# Refining a nanobody against an AbiEii family protein

The target was a nucleotidyl transferase AbiEii/AbiGii toxin family protein from Arachidicoccus.

Target sequence: MTAQSPNVPFAVRTVSPMHCLLEKMLLLHELYRIPEIPSRYIPGTSRHLYDIVHLYDKLQGEGVKIDWNLLNKLRMHRSRWLGRATTVYRESCHRKLCFIPPFRLLGPLMDDYRRLRKEVIFDPSWEFPVLIGRIQQINASLNGIQWPYLENDRHLALLTKTA

Starting nanobody: QVQLQESGGGLVQAGGSLRLSCAASGTVLSKYISGWYRQAPGKEREFVATITTGGSTDYADSVKGRFTISRDNAKNTVYLQMNSLKPEDTAVYYCAVASSSVVVAGNPLFYWGQGTQVTVSS

Computed backbone of the complex, before any changes:
């Protein structure tokens, strides 16, 4: 007895722009919840911020709405797979996601983004403050919450409290 | 346009103290999350301290108990009091602010100052 067709233990599939966008949002949500995250974890991660803005703009330009069912499916999968991520997702998450970098990470992220712009991005790209502004706007739209009521610190506190 | 001007840096002996100031123009600083970063030659910018719009503070472990961030809303200025300075504190110190307001796409939410040099001799 085999668990599945013996020749296909893992499905290979093309990741859609929506799937990629949601995965990156969840990745950063989890990353930014690591207590006192060391700056050594920041190199290479500014690309996710860049990718979120570009994927979101692409989908919005095509009239594609956020796939909330897919988001919940991905969140549940990551919660089961990652253990510690379950504490990050204990609350209803589609309105409680935060992929806005906390203030303490903005410096290291800016340095990482400058390197990304020089070494990887060959087309015109936003300056870091503009990129972060777009991230805040996208995150607020996703949560249905006007961002001015949630500072990074207060936003994190709301996400960690029991509903 | 928000502009940030740091001052108060300089050369000081280990064990000494300095007070950095960051004067803001073009906005009301109490509406921003404010903070300080530092960057030593060849290193990444490192978080030092932050003060939220509500006045809550947080510090990097390396400076807790030695550094104090504060804000004077009447002077539209953020301060970093640095005591018991060590040679490892040598760096350019940057003031930074981040808006908590909703923005129109393309508008900056994060501003840096030009930096002020702090050098701690042994």
């Amino acid at each position: 007895m085999t668990a599945q067709s013996p020749n296909v233990p893992f499905a290979v599939r093309t990741v859609s722009p929506m799937h990629c966008l949601l995965e990156k949002m969840l990745l950063l949500h989890e990353l930014y919840r690591i207590p006192e995250i060391p700056s050594r974890y920041i190199p290479g991660t500014s690309r996710h911020l860049y990718d979120i803005v570009h994927l979101y703009d692409k989908l919005q330009g095509e009239g594609v709405k956020i796939d909330w069912n897919l988001l919940n499916k991905l969140r549940m999968h990551r919660s089961r797979w990652l253990g510690r991520a379950t504490t990050v997702y204990r609350e209803s998450c589609h309105r409680k996601l935060c992929f806005i970098p906390p203030f303490r990470l903005l410096g290291p992220l800016m340095d990482d983004y400058r390197r990304l712009r020089k070494e990887v991005i060959f087309d015109p790209s936003w300056e870091f403050p503009v990129l972060i502004g777009r991230i805040q706007q996208i995150n607020a739209s996703l949560n249905g919450i006007q961002w001015p009521y949630l500072e990074n610190d207060r936003h994190l506190a709301l996400l960690t409290k029991t509903a | 346009q928000v502009q940030l001007q740091e001052s108060g840096g300089g050369l000081v002996q280990a064990g000494g103290s300095l007070r950095l100031s960051c004067a803001a123009s073009g906005t009301v600083l109490s509406k921003y999350i404010s903070g300080w970063y530092r960057q030593a030659p060849g290193k990444e910018r490192e978080f030092v301290a932050t003060i939220t719009t509500g006045g809550s503070t947080d510090y990097a472990d390396s400076v807790k108990g030695r550094f104090t961030i504060s804000r004077d809303n009447a002077k539209n200025t953020v301060y970093l009091q640095m005591n018991s300075l060590k040679p490892e504190d040598t760096a350019v110190y940057y003031c930074a602010v981040a808006s908590s307001s909703v923005v129109v796409a393309g508008n900056p939410l994060f501003y840096w100052g030009q930096g002020t040099q702090v050098t701690v001799s042994s």

Residues are numbered sequentially along each chain, not by an antibody scheme. Every structure and outcome here was computed, not measured in a laboratory.

The site was mostly helical. The target's Phe103 sat among binder residues including Ile33, Tyr37 and Phe47, while the binder's CDR3 loop lay along the target helix bearing Pro129, Gly133 and Gln137. Salt bridges flanked this core. Each candidate carried swaps made on the baseline, the best design up to that point.

## Candidate 1: G35N and L109M

In CDR1, Gly35 grazed target Phe103, and in CDR3, Leu109 rested against target Gly133 and Gln136. Computed binding went down sharply, and the starting design remained the baseline. No reliable pose emerged. Asparagine may have crowded Phe103, though either swap could have been responsible.

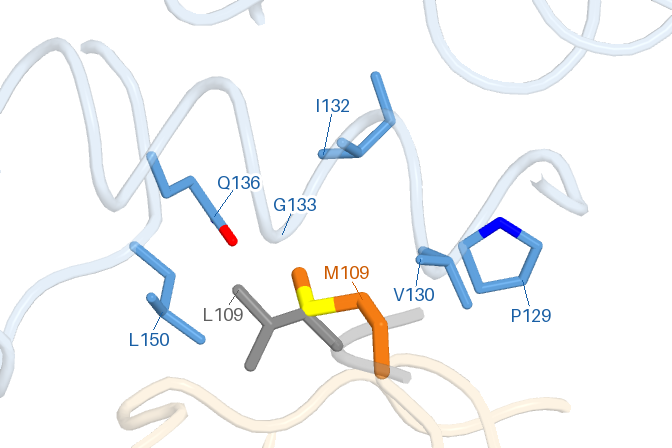
L109M near target Gly133 and Gln136, with the old side chain gray, the new one orange and target residues blue. Dashes in these pictures mark polar contacts in a single prediction; only those that persist from model to model count as bonds in the text.

## Candidate 2: A96M and S100R

These CDR3 swaps replaced Ala96, which touched target Phe103, and Ser100, which touched target Glu151. Computed binding held about level, so neither was kept. In a shifted pose, Met96 also reached target Leu106, and Arg100 formed a salt bridge with Glu151. Pairing opposite charges brought no evident net gain.

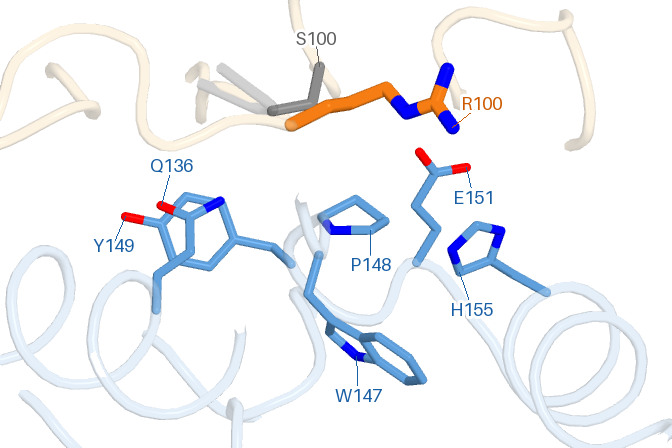
S100R with target Pro148 and Glu151.

## Candidate 3: V102G and P108R

Within CDR3, Val102 lay against target Gln146 and Trp147, and Pro108 skimmed target Pro129. Computed binding hardly moved, and the baseline stood. Gly102 gave up valine's packing while Arg108 settled against Pro129, so a loss and a gain may have cancelled.

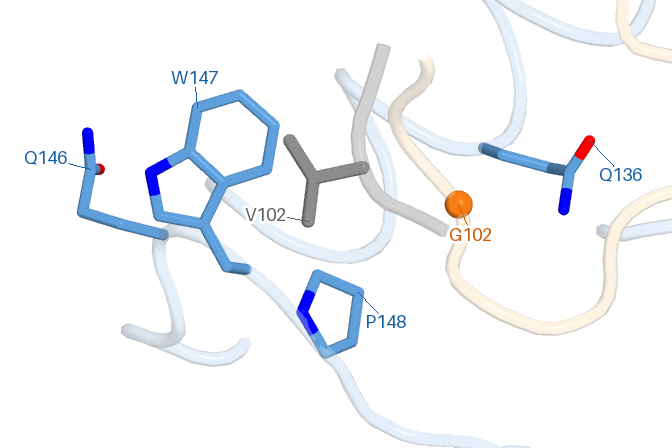
V102G with target Gln136, Gln146 and Trp147.

## Candidate 4: S99E and S100H

The CDR3 serines met the target at Gln136 (Ser99, faintly) and Glu151 (Ser100). Replacing both sent computed binding far down, and the pair was dropped. With no dependable pose, the contacts could not explain the loss.

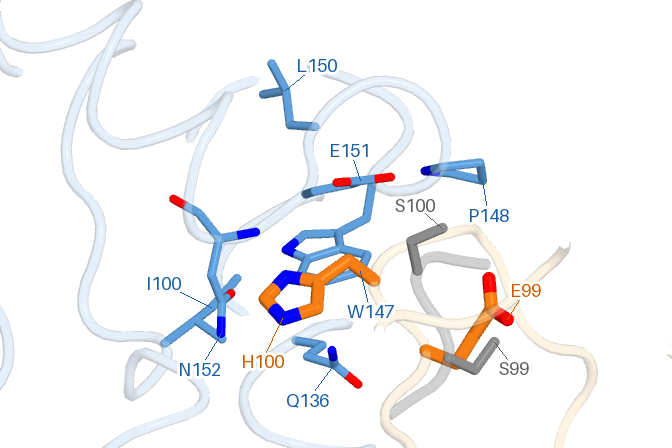
S99E and S100H laid onto the baseline's pose, near target Gln136 and Glu151.

## Candidate 5: G35S and G106L

Gly35 lightly touched target Phe103, as CDR3's Gly106 did target Val130. Computed binding went down steeply, leaving the baseline unchanged. The binder could not be placed with confidence. A second loss involving Gly35 suggested little room for a side chain there, although neither swap at that position was tested alone.

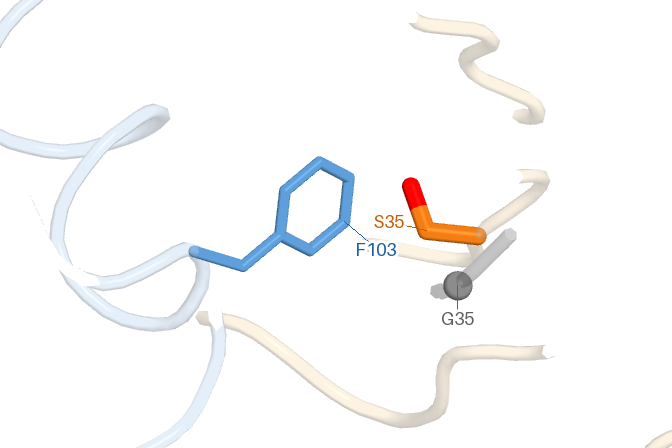
G35S beside target Phe103.

## Candidate 6: S100V and N107R

Ser100 sat against target Glu151, while Asn107, also in CDR3, had no lasting contact. Computed binding went up, and this candidate became the baseline.

Val100 nestled against target Leu150, Leu156 and Leu159, and Arg107 brushed target Pro129 and Val130. Binder Ile33 also gained contact with target Thr160. A compact hydrophobic side chain plausibly suited those leucines better than serine had, but Arg107 may have shared the credit.

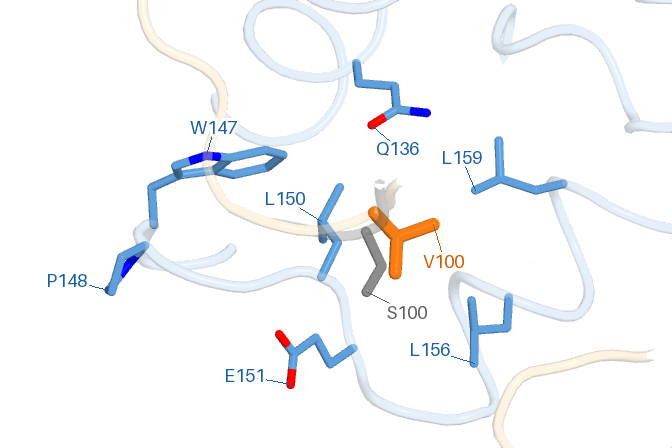
S100V with target Leu150, Leu156 and Leu159.

## Candidate 7: G106R and L109S

Gly106 only just reached target Val130, and Leu109 leaned on target Gly133 and Gln136. With these swaps computed binding went up, and both entered the baseline.

Arg106 lay against target Trp126. Ser109 touched target Ile132 and hydrogen-bonded to the backbone of target Pro129 through both its own backbone and its hydroxyl. Elsewhere, contacts with target Leu156 and Thr160 were lost. Serine's small size may have let the loop approach the helix, and arginine often packs well on aromatic rings, so either could have helped.

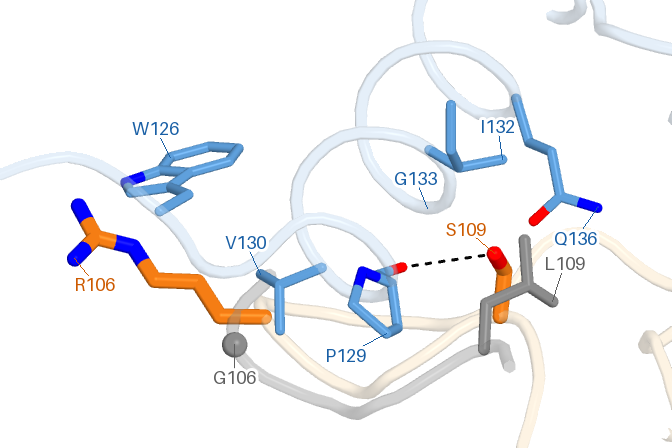
G106R and L109S with target Trp126, Pro129 and Ile132.

## Candidate 8: T52N and T53S

In CDR2, Thr52 grazed target Glu151 and Thr53 hydrogen-bonded to it. Computed binding stayed much the same, and the swaps were set aside. Asn52 took over the hydrogen bond as Ser53 lost contact, apparently just relocating an interaction.

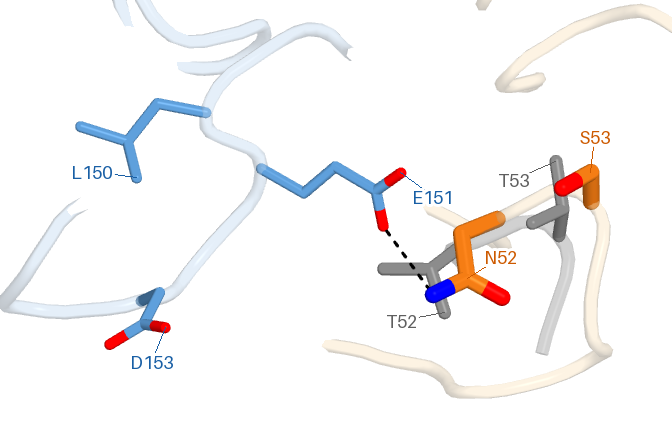
T52N and T53S near target Glu151.

## Candidate 9: S34D and T53S

CDR1's Ser34 made marginal contact with target Phe103, while Thr53 held its hydrogen bond to target Glu151. There was little change in computed binding, and none to the baseline. Asp34 remained peripheral and Ser53 lost the bond, which suggested that this bond contributed little.

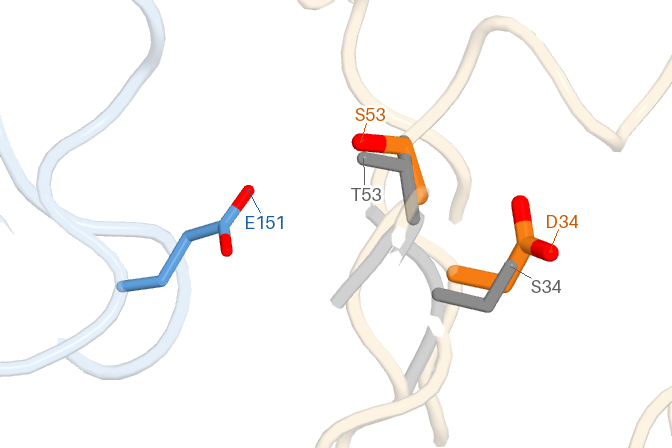
S34D and T53S, shown with target Glu151.

## Candidate 10: I33V and S34A

Ile33 touched target Phe103 and Leu150, and its neighbor Ser34 skimmed Phe103. Computed binding was essentially unchanged, so the baseline stayed. The shorter Val33 kept Phe103 but no longer reached Leu150, a contact that seemed dispensable. Ala34 was as marginal as serine.

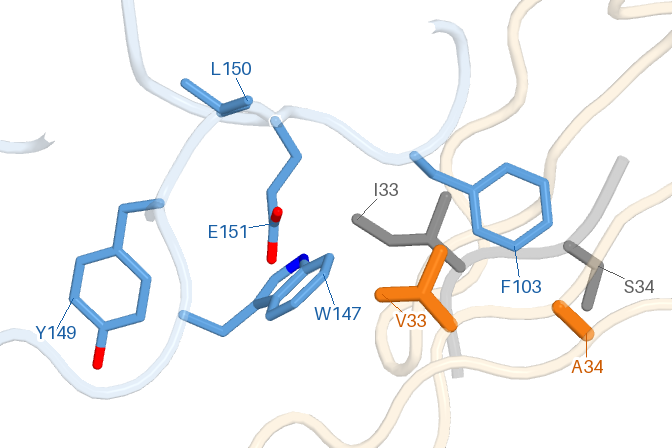
I33V and S34A with target Phe103 and Leu150.

## Candidate 11: G54E and S109D

CDR2's Gly54 brushed target Glu151, and Ser109 was bonded to the backbone of target Pro129. Computed binding went down heavily, and both swaps were discarded.

Glu54 found no stable partner. Asp109 touched target Gly133 but lacked serine's hydrogen bonds, and binder Val103, Arg106 and Phe110 each lost a contact. A carboxylate normally cannot donate a hydrogen bond to a backbone carbonyl, which may have unsettled the loop. Repulsion between Glu54 and the target's Glu151 was also possible.

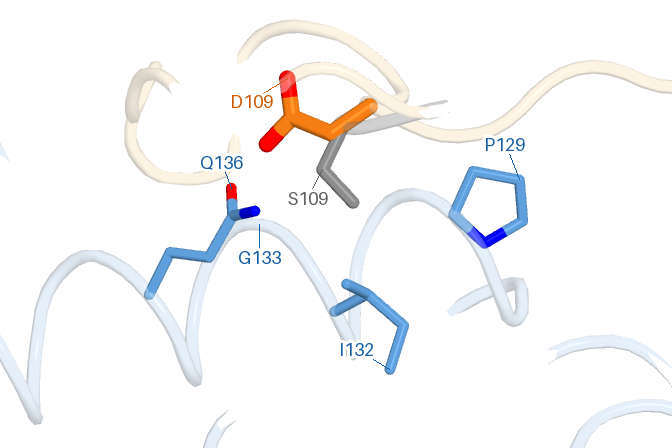
S109D with target Pro129 and Gly133.

## Candidate 12: S56L and F110Y

CDR2's Ser56 had no regular partner, whereas CDR3's Phe110 sat among target Leu106, Met110, Phe128, Pro129 and Ile132. Computed binding remained about level, and neither swap was adopted. Leu56 reached target Arg154, and Tyr110 kept all those neighbors except Met110, suggesting that either aromatic ring fitted.

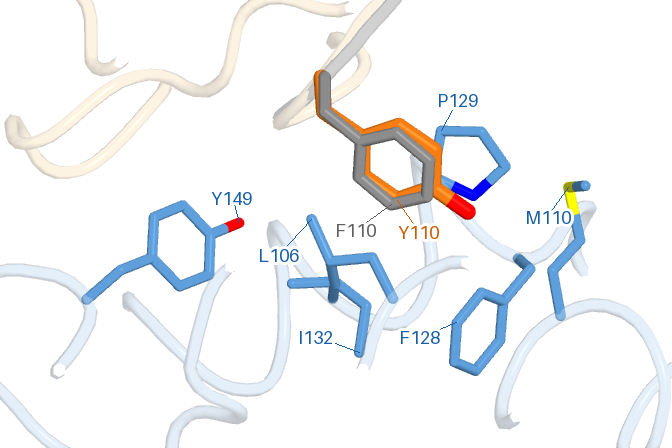
F110Y with target Leu106, Phe128 and Pro129.

## Candidate 13: T52Q and S101G

Thr52 and CDR3's Ser101 made only glancing contacts, with target Glu151 and Gln136 respectively. The swaps left computed binding about where it was and were not retained. Gln52 rested against Glu151 and Gly101 stayed on the fringe, so these positions probably bore little load.

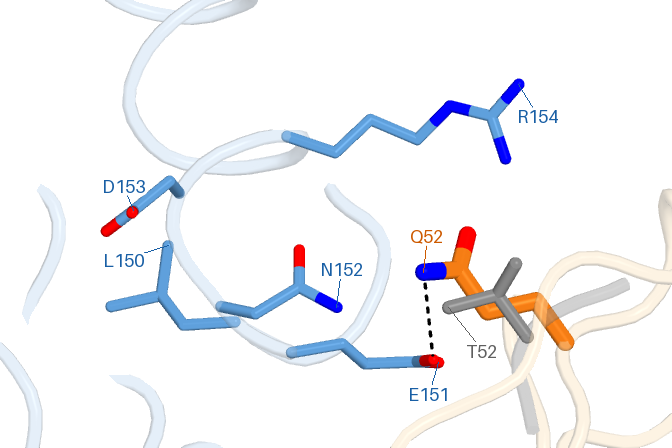
T52Q near target Glu151 and Asn152.

## Candidate 14: R107N and S109L

These swaps restored two starting residues. Arg107 had skimmed target Pro129, Val130 and Gly133, while Ser109 had bonded to Pro129 and touched target Ile132. Computed binding went far down, so the baseline kept arginine and serine.

Asn107 made no lasting contact, and Leu109 returned to target Gly133 and Gln136 without the hydrogen bonds. Binder Val103 lost its hold on the helix, and binder Arg106 left target Trp126. The Arg106 contact thus seemed to depend on the surrounding loop.

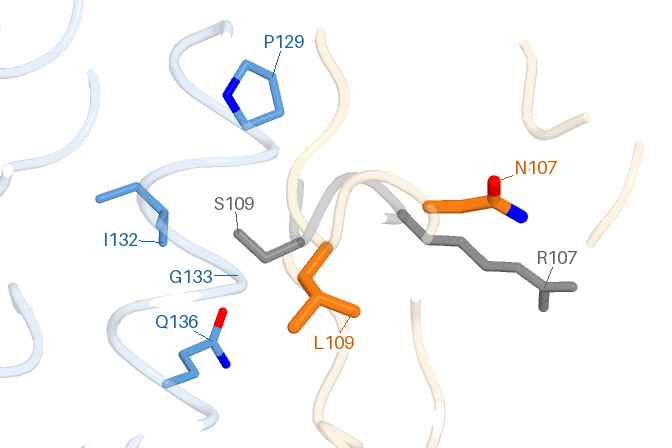
R107N and S109L with target Pro129, Gly133 and Gln136.

## Candidate 15: Y59S and S109K

The backbone of CDR2's Tyr59 hydrogen-bonded to target Arg104, and Ser109 held target Pro129. Computed binding went down by a wide margin, and the candidate was rejected. No trustworthy pose was available. Lysine may have been too long for serine's place, but losing the tyrosine could also have mattered.

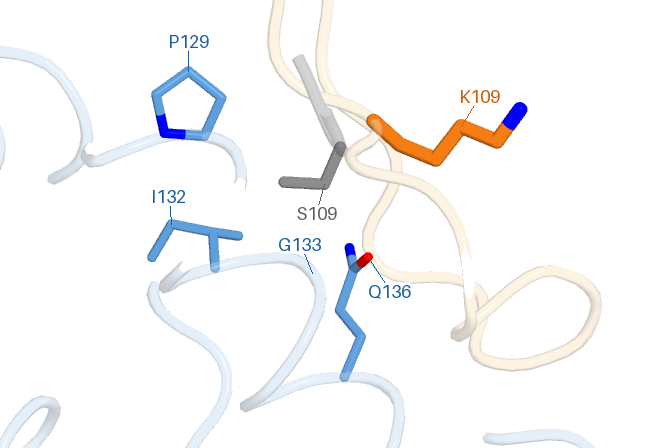
S109K with target Pro129 and Ile132.

## Candidate 16: A98R and S109W

CDR3's Ala98 touched target Phe103 and Tyr149, while Ser109 engaged target Pro129 and Ile132. Computed binding went down, and the baseline was retained.

The pose shifted, with Arg98 touching target Leu106 and bonding to the backbone of target Pro101. Trp109 preserved the backbone bond to Pro129 but had no hydroxyl to offer, and binder Val103 lost target Gly133. Accommodating two bulky residues may have cost more than their contacts returned.

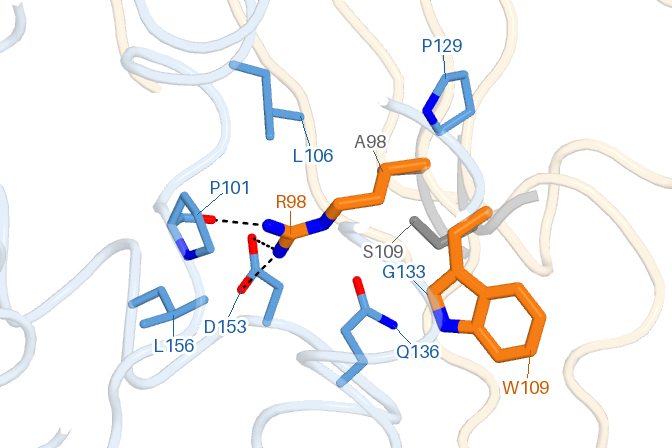
A98R and S109W with target Pro101, Leu106 and Pro129.

## Candidate 17: S56H and S99Y

Ser56 lacked a consistent contact, and the backbone of Ser99 hydrogen-bonded to target Gln136. Computed binding showed no real change, so both serines stayed. Neither new residue engaged the target steadily, implying that this backbone bond was not essential.

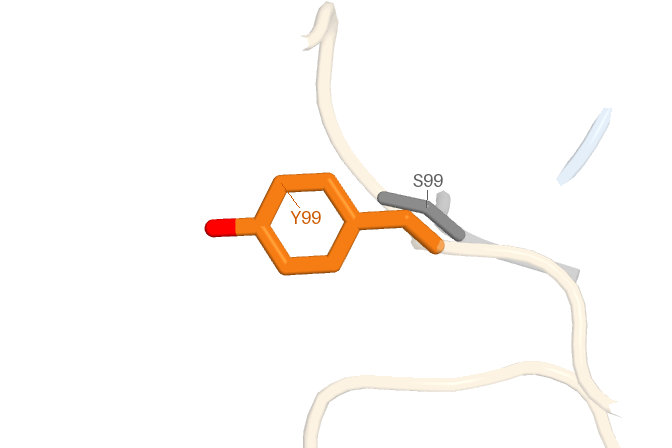
S99Y, with no target residue close enough to draw.

## Candidate 18: A98I and A105G

Ala98 lay against target Phe103 and Tyr149, and Ala105, further along CDR3, grazed target Gln137. Computed binding went up, making this the new baseline.

Ile98 met target Leu106, and the backbone of Gly105 hydrogen-bonded to Gln137. Binder Ser109 traded its side-chain bond to target Pro129 for one to target Gln136, while binder Tyr37 lost some of its bonds to the target backbone. Isoleucine may have filled hydrophobic space and glycine may have eased a turn, but their effects were not separated.

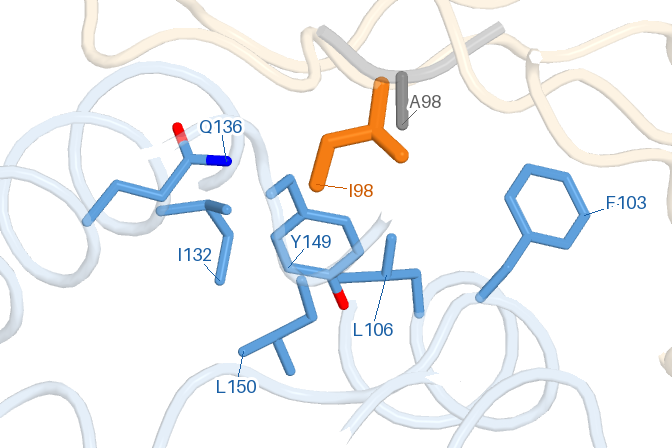
A98I with target Phe103, Leu106 and Tyr149.

## The final design and what this target wants

Candidate 18 was the best overall, carrying A98I, S100V, A105G, G106R, N107R and L109S. Its computed binding was far above the starting design's, and its interface was predicted with confidence.

Final nanobody: QVQLQESGGGLVQAGGSLRLSCAASGTVLSKYISGWYRQAPGKEREFVATITTGGSTDYADSVKGRFTISRDNAKNTVYLQMNSLKPEDTAVYYCAVISVSVVVGRRPSFYWGQGTQVTVSS

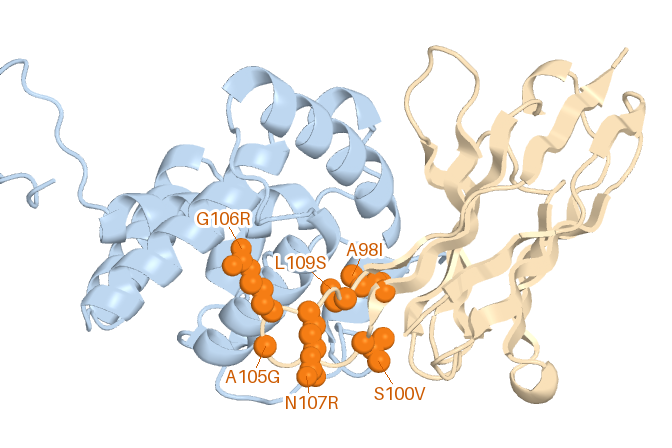
The whole final complex, with the target pale blue, the binder pale orange and side chains that differ from the start as orange spheres.

The predictions favor a hydrophobic cradle for target Phe103, built from binder Ile33, Tyr37, Phe47, Thr50 and Ala96. Around it, binder Glu44, Arg45, Asp58 and Lys64 paired with target Arg115, Asp111, Arg104 and Glu36 respectively, though no swap tested these bridges.

All the gains came from paired swaps in CDR3. There the predictions favor branched hydrophobic residues at 98 and 100, glycine at 105, arginines at 106 and 107, and an aromatic ring retained at 110. Most consistently, they favor a small, hydrogen-bonding serine at 109, against the target helix.

They argue against bulky or charged replacements for binder Ser109 and against adding a side chain at binder Gly35, although each such swap came with another. Reworking the contacts of binder positions 52 and 53 with target Glu151 offered no predicted benefit.